Interviewer: The target is a putative pterin-4-alpha-carbinolamine dehydratase from Pseudomonadaceae.

Target sequence: MSDAQPSQVQAAAAEESRVSDEELTTLLEQIPDWNIRVRNGVKQLEKVYGFKDFKQALNFVNAVGGMAEKANHHPALLLEWGQVTVTWWSHEIKGLHPRDFQLASRTDELSK

Starting minibinder: NEEEEEDKIEEFEIQFLVLIKKGTKKKMEEFLRRVVEFLKKGKLSEKLRERIIKIIIKLIEKIIKKKKN

Predicted complex (target, then binder):
Amino acid sequence: MSDAQPSQVQAAAAEESRVSDEELTTLLEQIPDWNIRVRNGVKQLEKVYGFKDFKQALNFVNAVGGMAEKANHHPALLLEWGQVTVTWWSHEIKGLHPRDFQLASRTDELSK
Amino acid sequence: NEEEEEDKIEEFEIQFLVLIKKGTKKKMEEFLRRVVEFLKKGKLSEKLRERIIKIIIKLIEKIIKKKKN
């Protein structure tokens, strides 16, 4: 074990930090309008929000960005006319952590 | 490509787990149609095809049980 390469140690720690599939289904019940996407083997939380126009969508993007900056944890944000796609995951573990679900819930609060 | 196919199958596996907890029969039938359509379109490796067929079989079994409700 002392001979493990740093990348192997990081990979093992990341796996232990990611939510299990059982935990994932339980946590999703708390945010029922969010979906799981998988991109390049990485699980992500994703939701699409609709708005009347681009200005309202832009205002939402800025609100989410501000929250993300304060939390020091950042989503992917795709801004389109009348639509914002928000994607949360933890880059450092290449997957989902309980914090991603908390921030998804806070994202919903900002949309109200 | 094969990575995108595997990603999609993993998404289906997760969606299946969510649906067996709280899905309606109608949602399970709609999901089944999407999964079968993916299988028909894909040039899947044998391993990936086996994974998707496993989902289909389990999903059909669950739909049949809900028919009696």
């Amino acid at each position: 074990m002392s001979d493990a390469q740093p990348s192997q140690v990081q990979a093992a720690a990341a796996e232990e930090s990611r939510v299990s599939d059982e935990e994932l289904t339980t946590l999703l019940e708390q945010i029922p309008d969010w979906n799981i996407r998988v991109r390049n083997g990485v699980k992500q939380l994703e939701k699409v929000y609709g708005f009347k126009d681009f200005k309202q969508a832009l205002n939402f993007v800025n609100a989410v960005g501000g929250m993300a900056e304060k939390a020091n944890h950042h989503p992917a944000l795709l801004l389109e006319w009348g639509q914002v796609t928000v994607t949360w995951w933890s880059h450092e573990i290449k997957g989902l952590h309980p914090r991603d679900f908390q921030l998804a819930s806070r994202t919903d609060e900002l949309s109200k | 490509n094969e990575e995108e196919e595997e990603d999609k199958i993993e998404e289906f596996e997760i969606q299946f787990l969510v649906l067996i907890k709280k899905g309606t029969k109608k949602k399970m039938e709609e999901f089944l149609r999407r999964v079968v359509e993916f299988l028909k379109k894909g040039k899947l490796s044998e391993k990936l095809r086996e994974r998707i067929i496993k989902i289909i079989i389990k999903l059909i079994e669950k739909i049949i049980k809900k028919k009696k409700n």

Designer: Every structure and outcome here is a computed prediction, not a measurement.

Interviewer: Would E11->Q be a step backward for this binder?

Designer: Yes, predicted binding worsens. In the binder's first helix, E11 rests against target R37 and V38, forming a salt bridge with R37 and a hydrogen bond to the V38 backbone. Glutamine keeps these contacts, except that the salt bridge becomes a hydrogen bond, so the charge appears to matter.

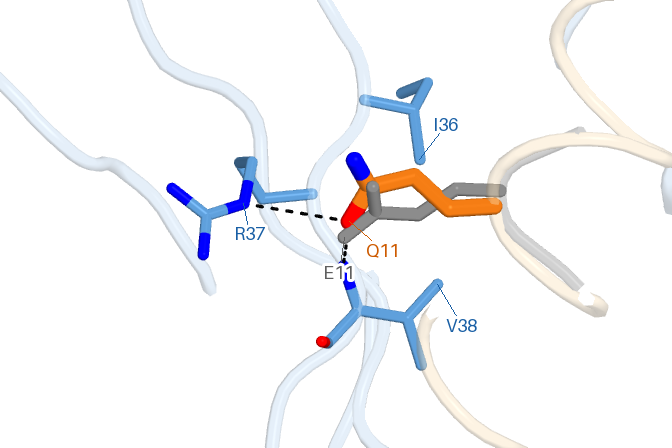
E11->Q beside target I36, R37 and V38, with the old side chain gray, the new one orange and target residues blue. Dashes in these pictures mark polar contacts in a single prediction; only those that persist from model to model count as bonds in the text.

Interviewer: Is the E3->D/V18->L variant a stronger binder?

Designer: No, it is predicted to bind about as well. Leucine settles against target T25 and L28, which valine only grazes, while position 3 loses its faint contact with target N40. The effects may be small or may cancel. The starting design remains the current lead.

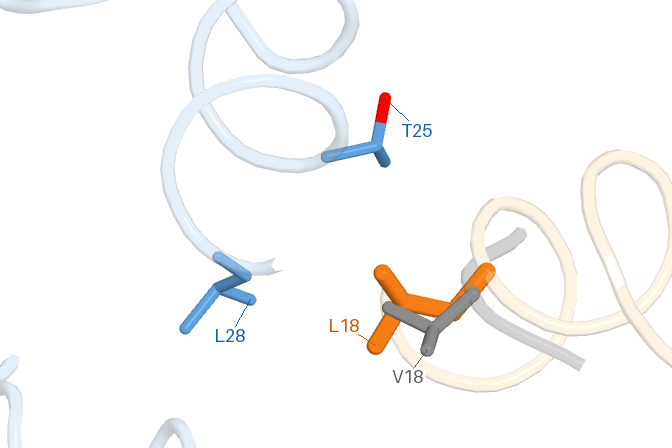
V18->L beside target T25 and L28.

Interviewer: Any binding benefit from E3->Y/D7->T/K22->Y?

Designer: None. It's a large predicted liability. In the current lead, binder D7 lies against target V38, R39 and N40 and hydrogen-bonds to the loop backbone at N40 and G41. Binder E3 brushes target N40, and binder K22 meets target E29. The variant cannot be placed reliably, and no single substitution can be blamed.

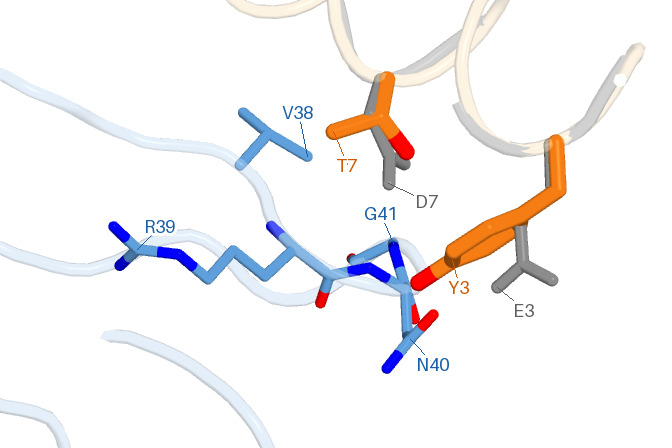
D7->T and E3->Y laid onto the earlier pose, near target V38, R39, N40 and G41.

Interviewer: Would E3->M/D7->Y/L17->I be a step backward?

Designer: Yes, modelled binding worsens sharply. Tyrosine keeps the hydrogen bond to target G41 but loses the one to N40, and binder K21 loses its bond to target T25. Methionine finds no lasting contact. New packing, binder I17 on target T25 and binder V18 on target L28, evidently doesn't compensate.

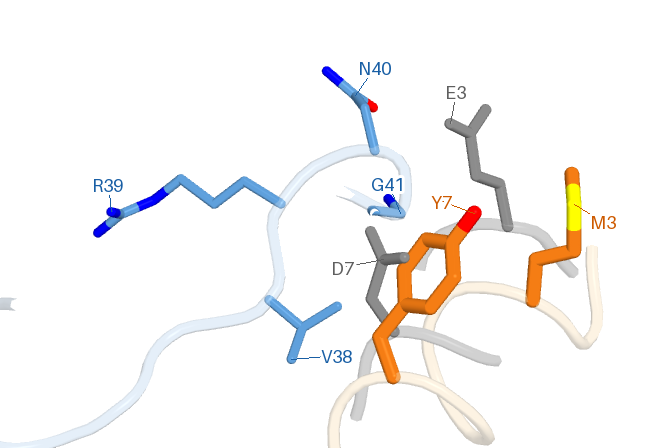
D7->Y and E3->M near target V38, R39, N40 and G41.

Interviewer: Does K26->P make a stronger binder?

Designer: No, expected binding is about the same. Neither side chain at this second-helix position holds a contact with the target, and the substitution is not kept.

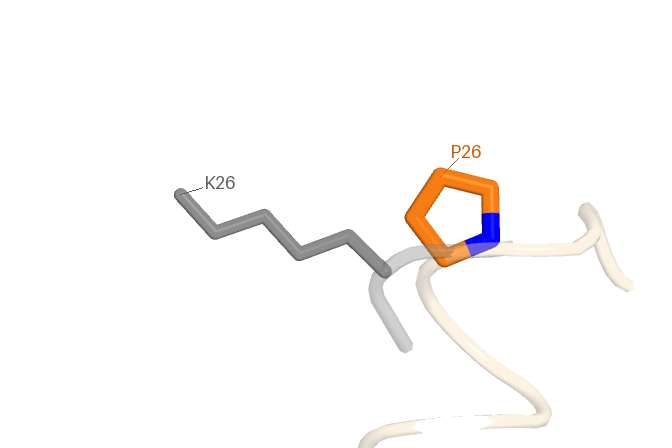
K26->P, with no target residue close enough to draw.

Interviewer: Any benefit from D7->I/K21->R?

Designer: None. Predicted binding is far worse, and the pose is uncertain. Isoleucine's side chain cannot make aspartate's hydrogen bonds to the target loop. Arginine might also disturb the lysine's hydrogen bond to target T25 and salt bridge with E29, but the effects aren't separable.

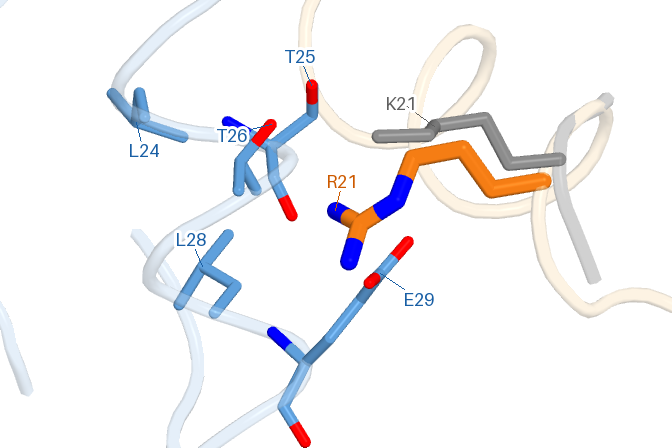
K21->R laid onto the earlier pose, near target T25, T26 and E29.

Interviewer: Would D7->N alone set the binder back?

Designer: Yes, a long way in the prediction. Asparagine still touches target V38 and bonds to the G41 backbone, but loses R39 and N40, although binder L17 gains contact with target T25. Since asparagine is nearly aspartate's size, the loop probably favors a charged carboxylate, a good acceptor for backbone NH groups.

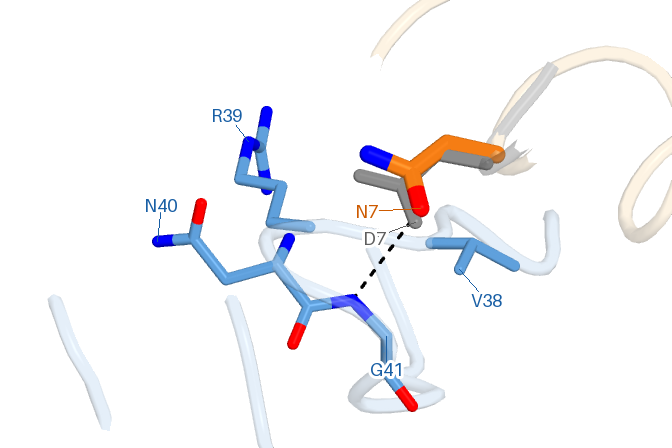
D7->N beside target V38, R39, N40 and G41.

Interviewer: Is the K8->R design a stronger binder?

Designer: Yes, it is predicted to be stronger. Lysine has no lasting target contact, whereas arginine reaches from the first helix to hydrogen-bond with the backbone of target V38. That seems to outweigh sitting near the positive charge of target R37. This becomes the current lead.

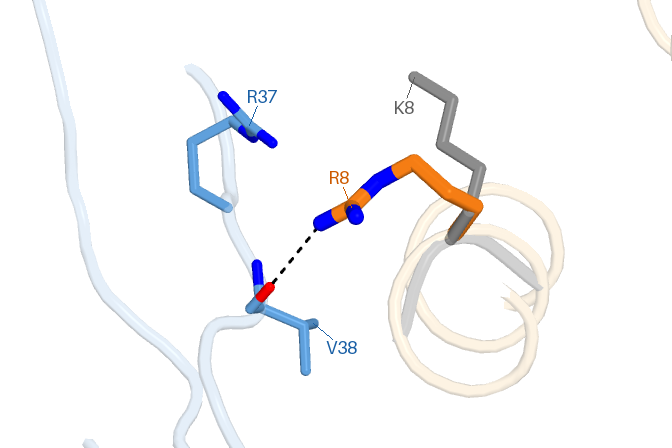
K8->R beside target R37 and V38.

Interviewer: With R8 in the binder, is anything gained from E11->A?

Designer: Nothing. It's a severe predicted liability, with no dependable pose. Alanine is short and uncharged, so it presumably forfeits the salt bridge to target R37 and the hydrogen bond to V38.

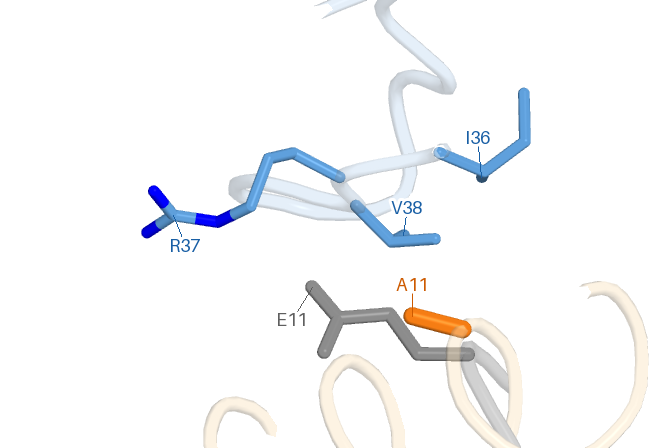
E11->A near target I36, R37 and V38.

Interviewer: Would E11->M be a step backward?

Designer: Yes, computed binding falls steeply, and the placement is again uncertain. Methionine offers length without glutamate's polar tip, suggesting that bulk against target R37 and V38 is not enough.

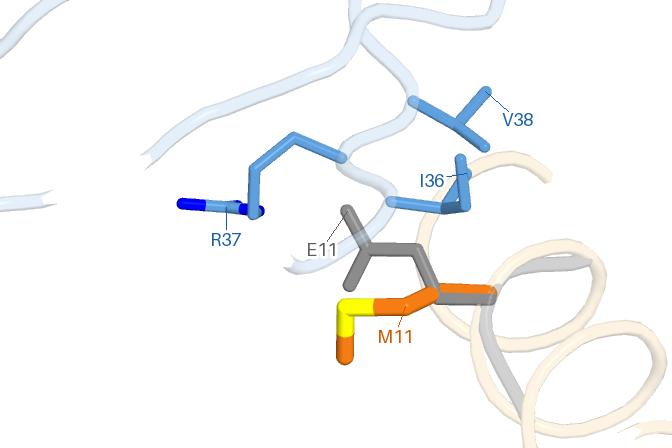
E11->M laid onto the earlier pose, near target I36, R37 and V38.

Interviewer: Does D7->H/I14->V/K22->R bind more strongly?

Designer: No, it is predicted to be much weaker. In the current lead, D7 holds the target loop, I14 lies against target I36 and K43, and K22 touches target E29. The variant has no trustworthy pose. Losing D7 may be enough to explain this, given the asparagine result, though the other substitutions could contribute.

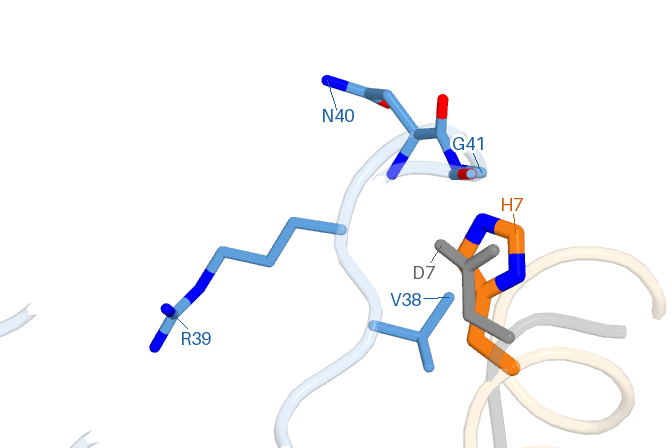
D7->H near target V38, R39, N40 and G41.

Interviewer: Any binding benefit from E10->P/E11->A?

Designer: None. The predicted cost is large. The salt bridges from binder E10 to target K43 and from binder E11 to target R37 disappear, and proline may distort the helix. The binder shifts: A11 meets target I36, I14 picks up target D21, L24 and T25, and D7 loses its hold on target V38, N40 and G41.

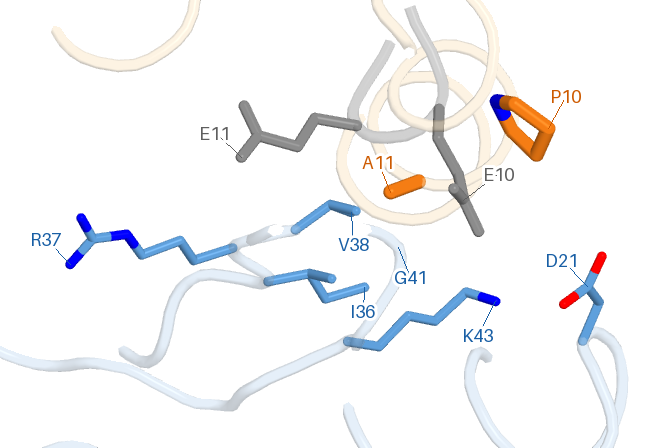
E10->P/E11->A near target I36, R37, V38 and K43.

Interviewer: Would E3->Q/I53->Q be a step backward?

Designer: No, a predicted step forward. Binder Q3 rests against target N40, where glutamate has no stable contact, although binder K22 lets go of target E29. Position 53, in the third helix, engages the target in neither form. The new contact is a plausible cause, but neither substitution is tested alone. Both join the current lead.

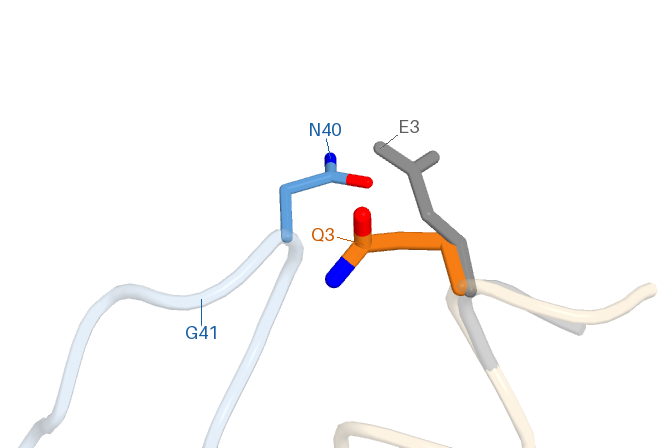
E3->Q beside target N40 and G41.

Interviewer: Is the E10->D/E11->R variant stronger?

Designer: No, it is modelled as far weaker, with no reliable placement. Aspartate shortens the reach toward target K43, and arginine sets a positive charge opposite target R37, so the salt bridges probably suffer.

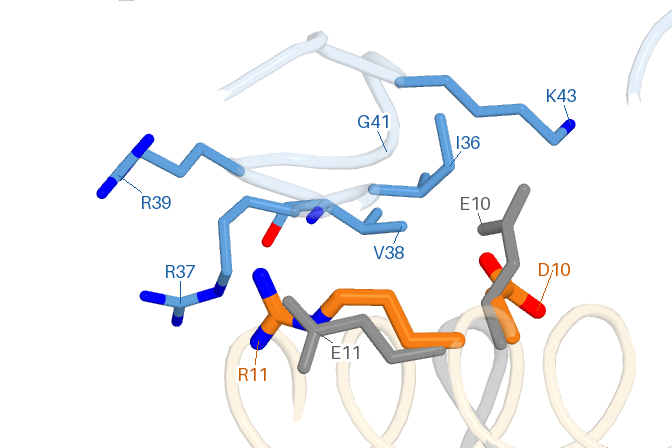
E10->D/E11->R laid onto the earlier pose, near target R37, V38 and K43.

Interviewer: Any benefit from E13->R/V18->I/F31->L?

Designer: Yes, a predicted benefit. Position 13, previously unengaged, now forms a salt bridge with target D21, despite the like charge of target K43 nearby. Isoleucine fits against target L28, which valine only skims. Position 31, in the second helix, makes no regular target contact either way. The earlier design with L18 adds packing without a gain, which hints at the salt bridge, but nothing isolates it. All three enter the current lead.

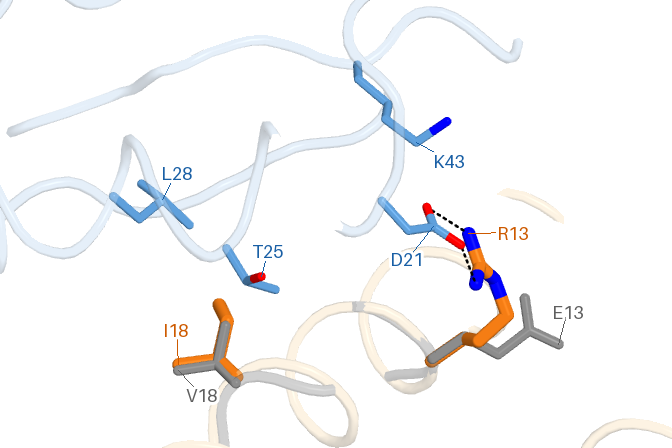
V18->I and E13->R near target D21, T25, L28 and K43.

Interviewer: Would E6->D/L32->V set the binder back?

Designer: Yes, expected binding worsens. Neither position holds a target contact before or after, so contacts don't explain it. Both new residues favor helices less, which might destabilize the binder.

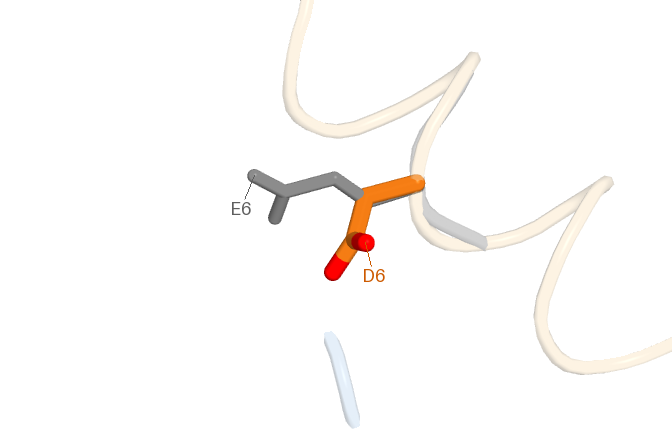
E6->D, with no target residue close enough to draw.

Interviewer: Which design comes out best overall?

Designer: The one carrying E3->Q/K8->R/E13->R/V18->I/F31->L/I53->Q. It is predicted to bind far better than the start, with a confidently modelled interface.

Final sequence: NEQEEEDRIEEFRIQFLILIKKGTKKKMEELLRRVVEFLKKGKLSEKLRERIQKIIIKLIEKIIKKKKN

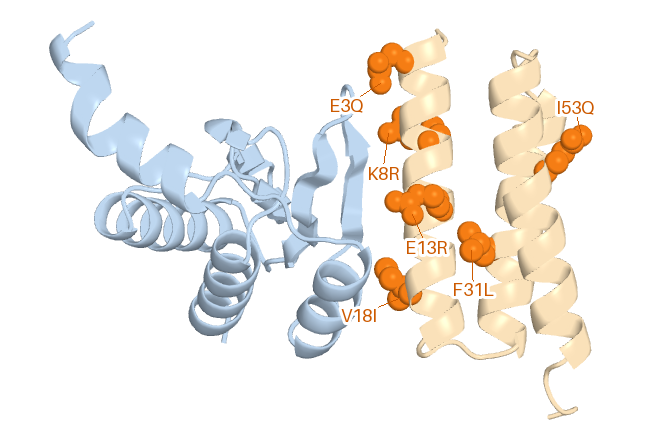
The final complex, with the target pale blue, the binder pale orange and side chains that differ from the start as orange spheres.

Interviewer: What does this target want from a binder?

Designer: The predictions favor an interface carried by the binder's first helix. The clearest preferences are aspartate at 7, for the target backbone at N40 and G41, and glutamate at 11, for target R37 and V38. Arginine at 8 helps, apparently through its bond to the target V38 backbone.

Other preferences are less certain because those positions change only in combinations. The best design pairs glutamate at 10 with target K43, arginine at 13 with target D21, and lysine at 21 with target T25, T26 and E29. Hydrophobic isoleucines at 14 and 18 meet target I36 and L28, while binder Q3, L17 and K22 touch target N40, D21 and E29, respectively.

The predictions argue against replacing binder D7 or E11, even with the matching amides, and suggest caution with residues that weaken helices, even away from the interface.